# Fitting a helical minibinder to a DUF2147 domain

How does a helix grip a sheet that offers few side chains to hold? The target, a DUF2147 domain-containing protein from Hyphomicrobiales, presents glycine-rich strands with scattered hydrophobic groups, bordered by polar and charged residues. A binder must cover the exposed surface without stranding polar groups away from water.

Target sequence: MLATVLIVALSAAGAVAQKPQEVDALGCWQTEMRTVPRQGSFYAGYCFLKGGLIAGGELHGVSGSSIEDRWRRLDRTRVMVGGKICSLRRSGDGAKLQISGCPKYAREWFKADPVKVLPPSP

Starting binder sequence: NDDDDDDDDDEEEGEENESEEEELRIIAKIFYLIMKIKMLYHEIVALLKSGDYGEAQKILEMFEESLIKLVRVLKKLVKLRISQ

The 84-residue binder has an acidic leading loop and two helices, the first making most of the contacts. Each candidate adds its swaps to the current lead. All structures and binding outcomes here are computed predictions, not laboratory measurements.

## Serine in place of Glu12, lysine in place of Asp52

Q: Is this candidate predicted to improve on the starting design or regress?

A: It improves, and becomes the current lead. Neither loop position touches the target steadily before or after, so contacts do not explain the gain.

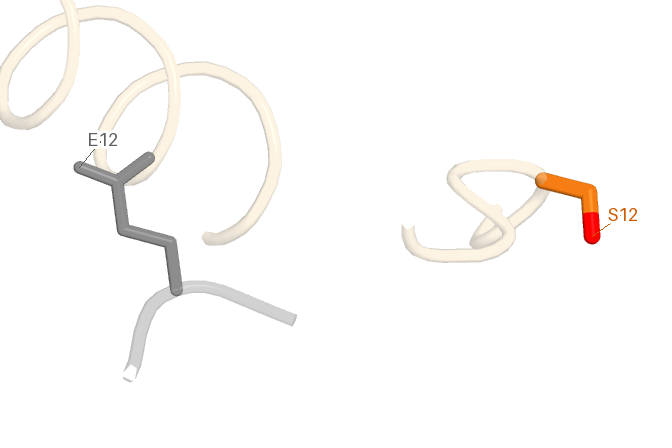
Serine in place of Glu12, with the old binder overlaid on the new pose and no target residue near enough to draw; close-ups show old side chains gray, new ones orange and target residues blue. Dashes in these pictures mark polar contacts in a single prediction; the text goes by what most predictions agree on, which may be fewer bonds.

## Phenylalanine in place of Leu24, tyrosine in place of Met39

Q: What is the call on these swaps: keep, cut or indifferent?

A: Cut; predicted binding worsens sharply, and no reliable pose emerges. In the lead's first helix, Leu24 rests on target Leu49, while Met39 nestles among target Met33, Ser41, Phe42, Tyr43 and Leu59. A rigid ring may fit poorly at either position.

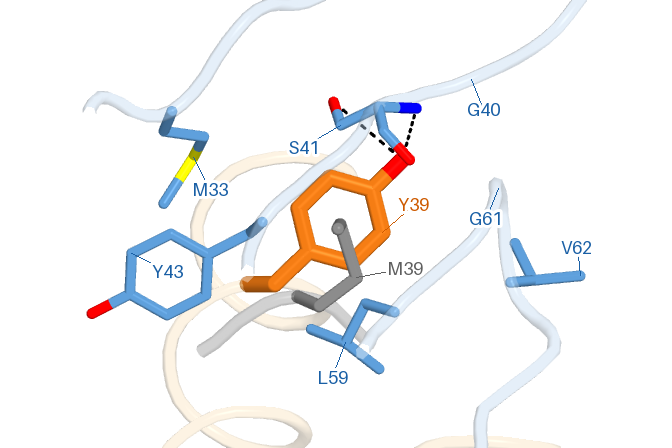
Tyrosine in place of Met39, with target Met33, Ser41, Tyr43 and Leu59.

## Leucine in place of Glu16, asparagine in place of Leu24, lysine in place of Glu61

Q: Will these swaps let the binder engage the target more strongly?

A: Yes, in the model, and all three carry forward. Asn24 retains the contact with target Leu49 and adds a hydrogen bond to the backbone of target Lys50. Leu16 brings a previously free loop position against target Gly51, while position 61 stays uninvolved.

Binder Glu11 also reaches target Leu26, though Glu20 loses its salt bridge to target Lys50. Anchoring the loop may help, but no swap can be credited alone.

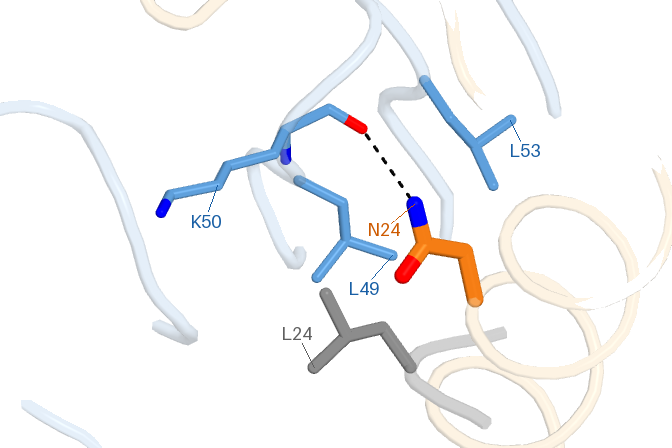
Asparagine in place of Leu24, with target Leu49, Lys50 and Leu53.

## Leucine in place of Ser12, leucine in place of His42

Q: How do these swaps affect the computed favourability of binding?

A: It drops steeply. In the current lead, Ser12 now lies against target Trp71 and Arg72 and hydrogen-bonds to the backbones of Gly52 and Arg73. Binder His42, on the first helix, hydrogen-bonds to target Thr35 and Ser41.

Leucine's side chain cannot hydrogen-bond. Leu12 loses contact, Leu42 only grazes target Met33, and the pose moves.

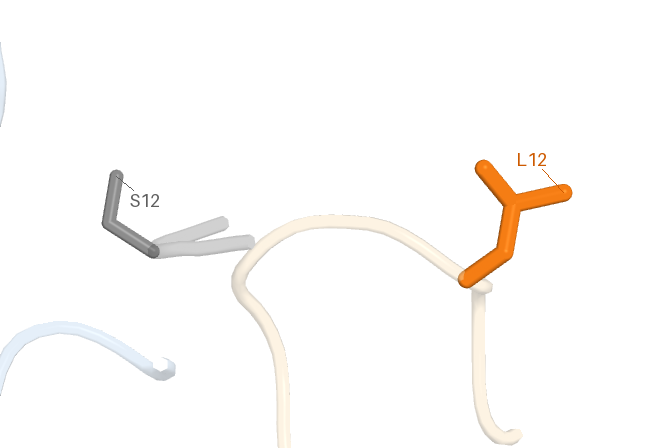
Leucine in place of Ser12, with the old binder overlaid on the new pose and no target residue within drawing range.

## Isoleucine in place of Asp5, methionine in place of Ala28, tryptophan in place of Leu40

Q: Is this candidate predicted to be a stronger binder than the current lead, or a weaker one?

A: A much weaker one. Met28 presses on target Cys47, Leu49 and Ala55, where alanine made only glancing contact. Trp40 meets target Val62 just as leucine did, and position 5 stays free. Binder Glu11, Ser12 and Glu43 each lose some packing, so extra bulk on the helix may disturb its seating.

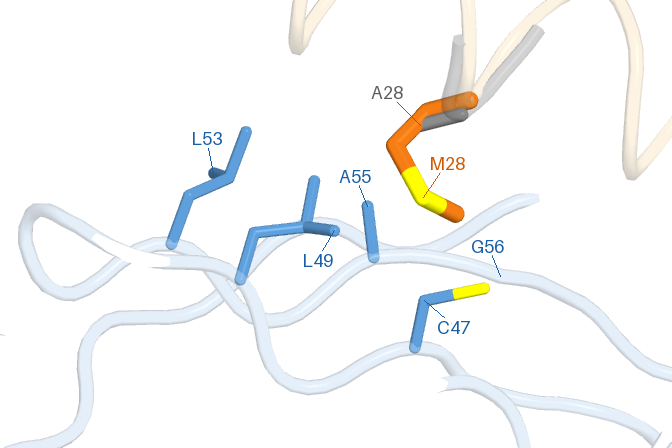
Methionine in place of Ala28, with target Cys47, Leu49 and Ala55.

## Histidine in place of Ser12, serine in place of Tyr32

Q: For predicted binding, is this an improvement or a regression?

A: A regression. Tyr32, midway along the first helix, covers target Gly57, Leu59, Ser65 and Ser66; the much smaller serine holds none of them. His12 also forfeits the loop's hydrogen bonds, and the binder shifts. Either loss could be responsible.

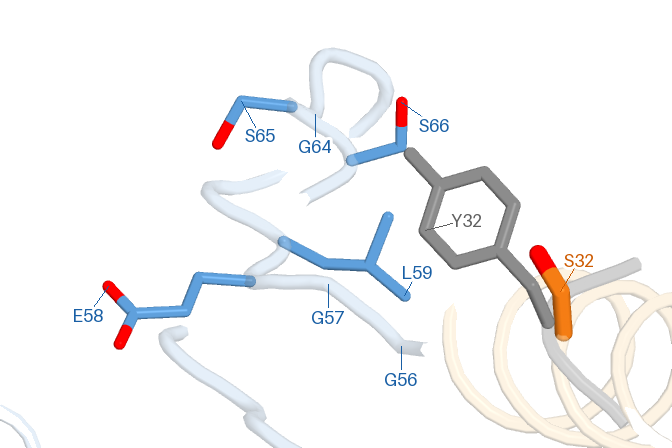
Serine in place of Tyr32, with target Gly57, Leu59, Ser65 and Ser66.

## Asparagine in place of Arg25, histidine in place of Tyr32

Q: Should these swaps be kept or cut, or do they make no difference?

A: Cut; modelled binding weakens. Position 25 only skims target Leu53 either way, though asparagine gives up a light touch on Glu68. Of tyrosine's target partners, His32 retains only Ser66, suggesting that a smaller, polar ring covers this patch poorly.

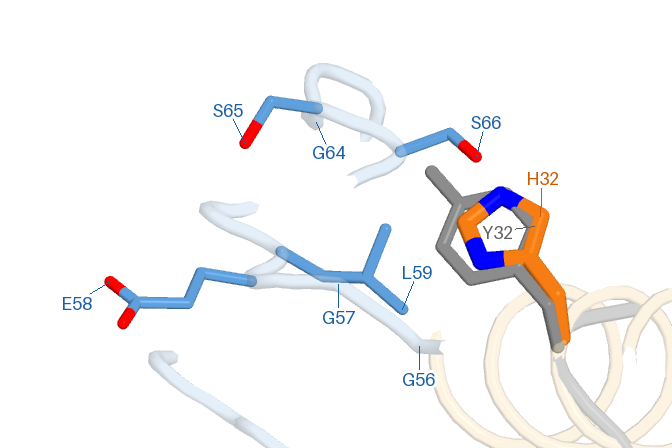
Histidine in place of Tyr32, with target Gly57, Leu59, Ser65 and Ser66.

## Histidine in place of Phe31, arginine in place of Lys38

Q: Is the binder expected to hold the target more tightly with this pair?

A: Yes, more tightly, and this becomes the current lead. His31 preserves phenylalanine's packing on target Cys28, Gly45, Cys47 and Ala112, gives up Tyr46, and adds a hydrogen bond to Gln30. Further along the helix, Arg38 brushes target Tyr43, where lysine packed firmly.

A flat ring with a polar partner is a plausible source of the gain, though the swaps are not tested separately.

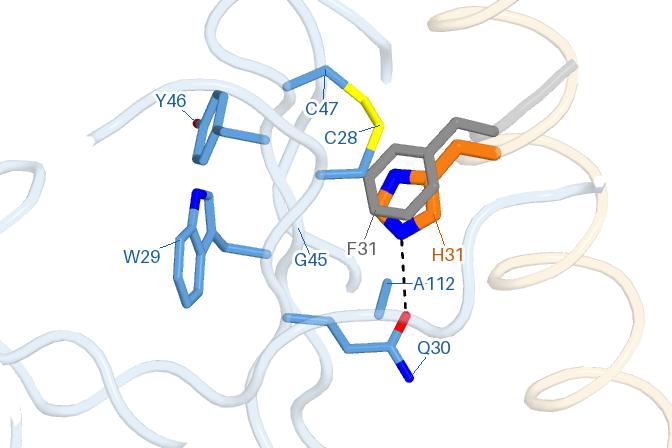
Histidine in place of Phe31, with target Cys28, Gln30, Gly45 and Cys47.

## Isoleucine in place of Leu16, histidine in place of Arg38, tyrosine in place of Met39

Q: What happens to the predicted favourability of binding?

A: It falls a long way. Tyr39 gains a hydrogen bond to the backbone of target Gly61 but loses methionine's contacts with Phe42 and Tyr43. In the altered pose, His38 drifts toward target Val117, and Ile16 leaves target Lys50. Both candidates containing Tyr39 fare badly, hinting that this hollow prefers a flexible chain.

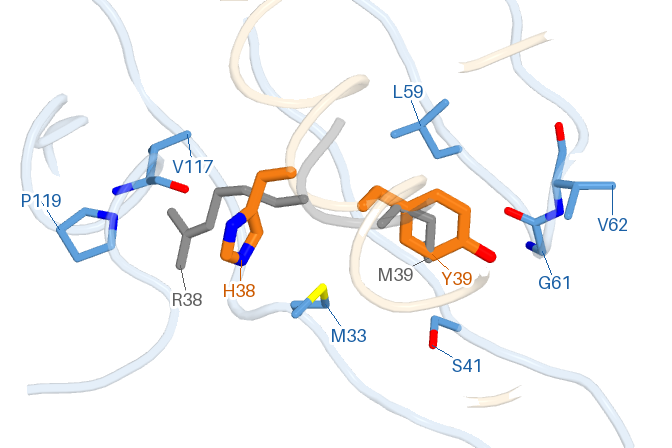
Tyrosine in place of Met39 and histidine in place of Arg38, with target Met33, Ser41, Gly61 and Val117.

## Phenylalanine in place of Asp4, isoleucine in place of Leu16, leucine in place of Glu43

Q: Which better describes this candidate in the model, stronger or weaker than the current lead?

A: Far weaker, with no dependable pose. In the lead, Asp4 is free, Leu16 rests on target Lys50 and Gly51, and Glu43 on the first helix hydrogen-bonds to target Ser41. Leucine cannot supply that bond, but Ile16 is also suspect, having appeared in the previous candidate.

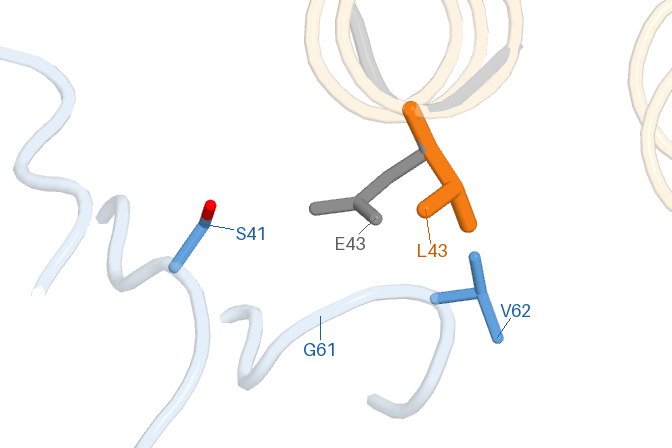
Leucine in place of Glu43, overlaid on the earlier pose, with target Ser41, Gly61 and Val62.

## Tryptophan in place of Glu11, histidine in place of Gly14

Q: Does predicted binding improve or regress?

A: Neither; it is about on par, so the lead stands. Trp11 gives up a salt bridge to target Arg73 but removes the like-charge pairing with Glu22 and Asp24. It keeps the packing on target Leu26 and the backbone bond to Gly51, which position 14 still only grazes.

Binder Glu13 gains a salt bridge to target Arg72, while Glu43 loses its hydrogen bond. These trades may cancel.

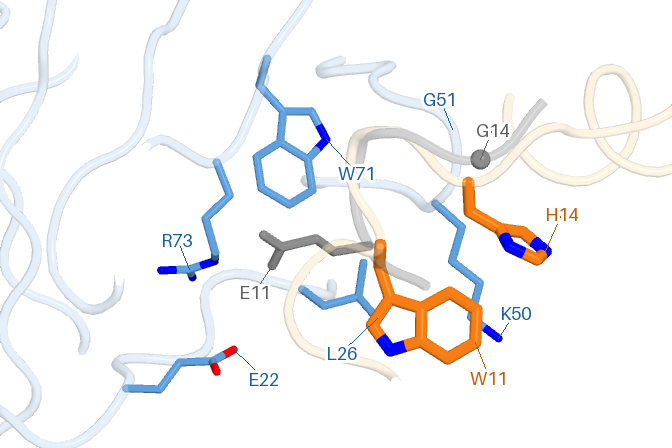
Tryptophan in place of Glu11 and histidine in place of Gly14, with target Glu22, Leu26, Gly51 and Arg73.

## Valine in place of Met35, threonine in place of His42

Q: Keep, cut or indifferent?

A: Cut; computed binding is much worse, and the pose is uncertain. Met35 normally stretches from the first helix across target Tyr43, Ala44, Gly45 and Leu59. Valine probably lacks that reach, and threonine may fall short of histidine's hydrogen-bond partners. Both are also beta-branched, which helices tend to disfavour.

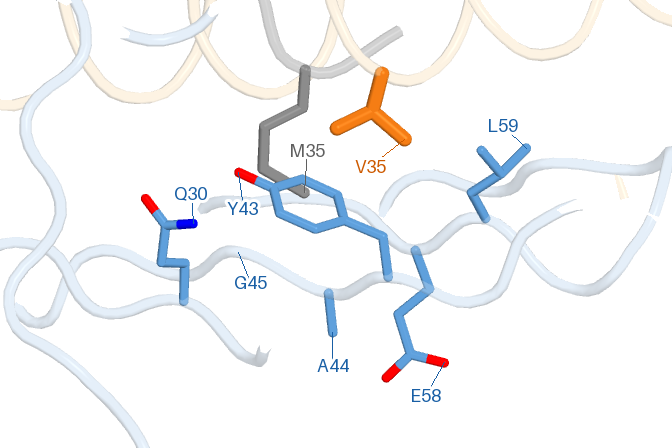
Valine in place of Met35, with target Tyr43, Ala44, Gly45 and Leu59.

## Aspartate in place of Glu13, tyrosine in place of Asn24

Q: Will this pair strengthen the modelled engagement?

A: No, it weakens it greatly. Position 13 has no lasting contact either way. Tyr24 lies against target Leu49 and Lys50 but lacks asparagine's backbone hydrogen bond, and binder Glu11 leaves target Leu26. A compact polar group at 24 may help the neighbouring loop settle.

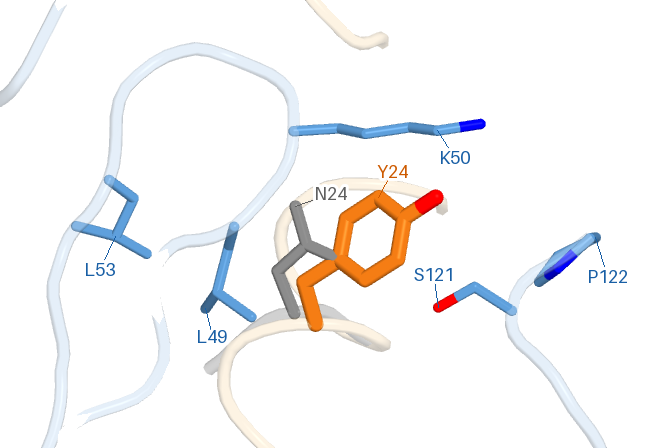
Tyrosine in place of Asn24, with target Leu49, Lys50 and Leu53.

## Glutamate in place of Asp2, serine in place of Met35, tyrosine in place of Arg81

Q: How does the computed favourability of binding respond?

A: It plunges, and the model cannot place the binder reliably. In the lead, Asp2 is free and Arg81, on the second helix, hardly reaches target Leu118. That makes Ser35 the likeliest cause, since it is too short and polar to replace methionine's hydrophobic cover.

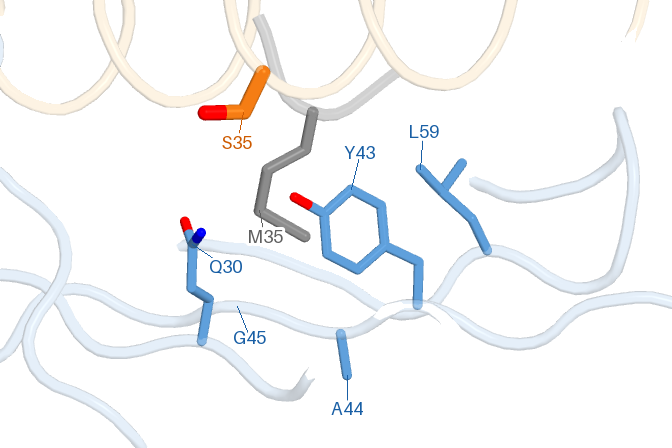
Serine in place of Met35, overlaid on the earlier pose, with target Tyr43, Ala44, Gly45 and Leu59.

## Leucine in place of Glu11, asparagine in place of Glu43

Q: Is this predicted to be a stronger binder or a weaker one?

A: A weaker one. Leu11 loses its hold on the target, and neighbouring Ser12 loses its hydrogen bonds. Asn43 bonds to the backbone of target Gly61 instead of Ser41. Tryptophan at 11 also lacked charge yet stayed attached, so loop detachment may matter more than the missing salt bridge.

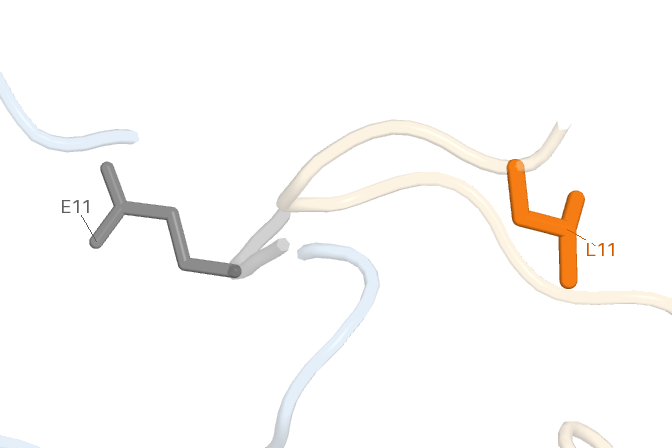
Leucine in place of Glu11, with the old binder overlaid on the new pose and no target residue close enough to show.

## Valine in place of Asp10, aspartate in place of Met35, serine in place of Glu43

Q: Improvement or regression, as far as predicted binding goes?

A: A large regression, without a trustworthy pose. Asp10 has no steady contact to lose. Asp35 would put a charge against the largely nonpolar surface around target Ala44, and Ser43 may not reach target Ser41. Every replacement of Met35 fares badly, although always alongside other swaps.

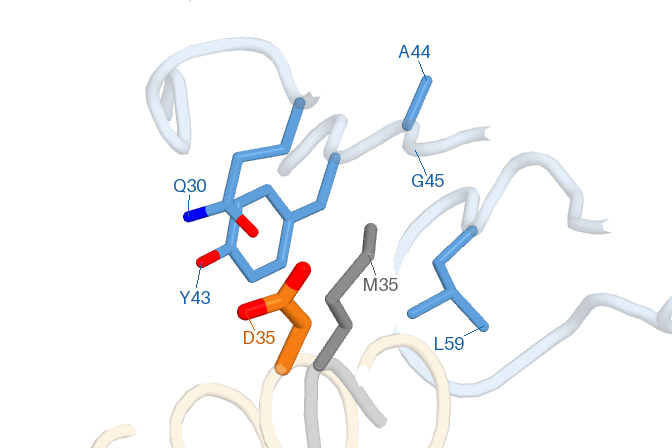
Aspartate in place of Met35, overlaid on the earlier pose, with target Tyr43, Ala44, Gly45 and Leu59.

## Methionine in place of Asn24, asparagine in place of Tyr32

Q: What is the call here: keep, cut or indifferent?

A: Cut; predicted binding deteriorates severely, and no convincing pose forms. Methionine cannot reproduce Asn24's hydrogen bond to target Lys50. In the lead, Tyr32 both covers its patch and bonds to the backbones of target Gly64 and Ser65; asparagine is polar but offers much less surface.

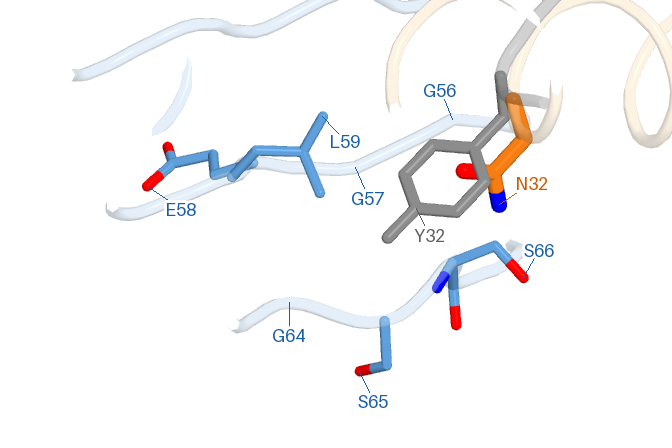
Asparagine in place of Tyr32, overlaid on the earlier pose, with target Gly57, Leu59, Gly64 and Ser65.

## Phenylalanine in place of Tyr32, glutamine in place of Leu74

Q: Will these swaps let the binder engage the target more strongly?

A: Yes, according to the prediction, and both are kept. Phe32 sheds tyrosine's hydrogen bonds but retains its packing and extends it to target Gly56. Binder Ile30 and Ile34 also settle against target Pro114.

Position 74, on the second helix, stays out of contact, though an indirect effect is possible. Given the results with serine, histidine and asparagine, a broad hydrophobic ring seems to matter more at 32 than hydrogen bonding.

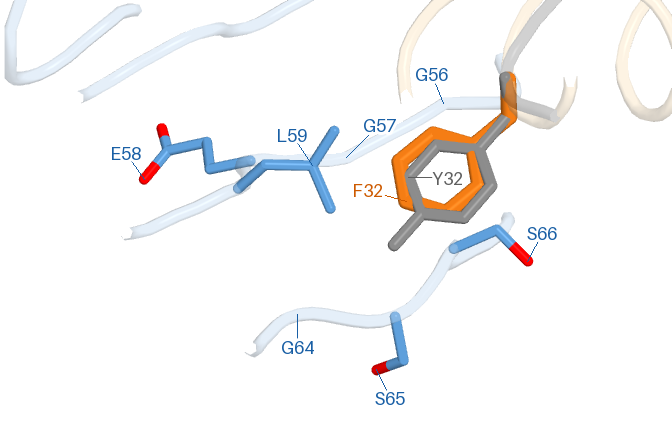
Phenylalanine in place of Tyr32, with target Gly56, Gly57, Leu59, Ser65 and Ser66.

## What this target wants from a binder

That last candidate is the best overall, with a confidently modelled interface and much better predicted binding than the start. It carries Ser12, Leu16, Asn24, His31, Phe32, Arg38, Lys52, Lys61 and Gln74.

Final binder sequence: NDDDDDDDDDESEGELNESEEEENRIIAKIHFLIMKIRMLYHEIVALLKSGKYGEAQKILKMFEESLIKLVRVQKKLVKLRISQ

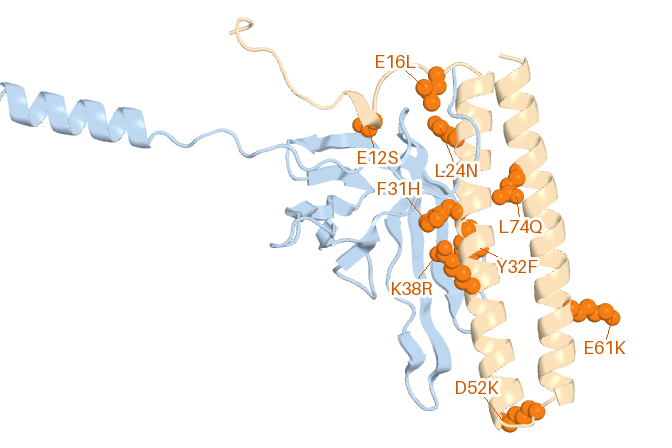
The final complex, with the target pale blue, the binder pale orange and side chains that differ from the start as orange spheres.

The predictions favor a hydrophobic centre on the first helix: phenylalanine at 32 over target Gly56, Gly57 and Leu59, and flexible methionines at 35 and 39 flanking target Tyr43.

Around it, they favor polar side chains with partners: Asn24 for the backbone of target Lys50, His31 for Gln30, His42 for Thr35 and Ser41, and Glu43 for Ser41. In the binder's loop, small Ser12 and nonpolar Leu16 suit the edge around target Gly51.

The predictions disfavor small or polar residues at 32, short or charged ones at 35, tyrosine at 39, bulk at 12 or 24, and enlarging 28 and 40 together. Because the swaps come in groups, each of these preferences remains an inference.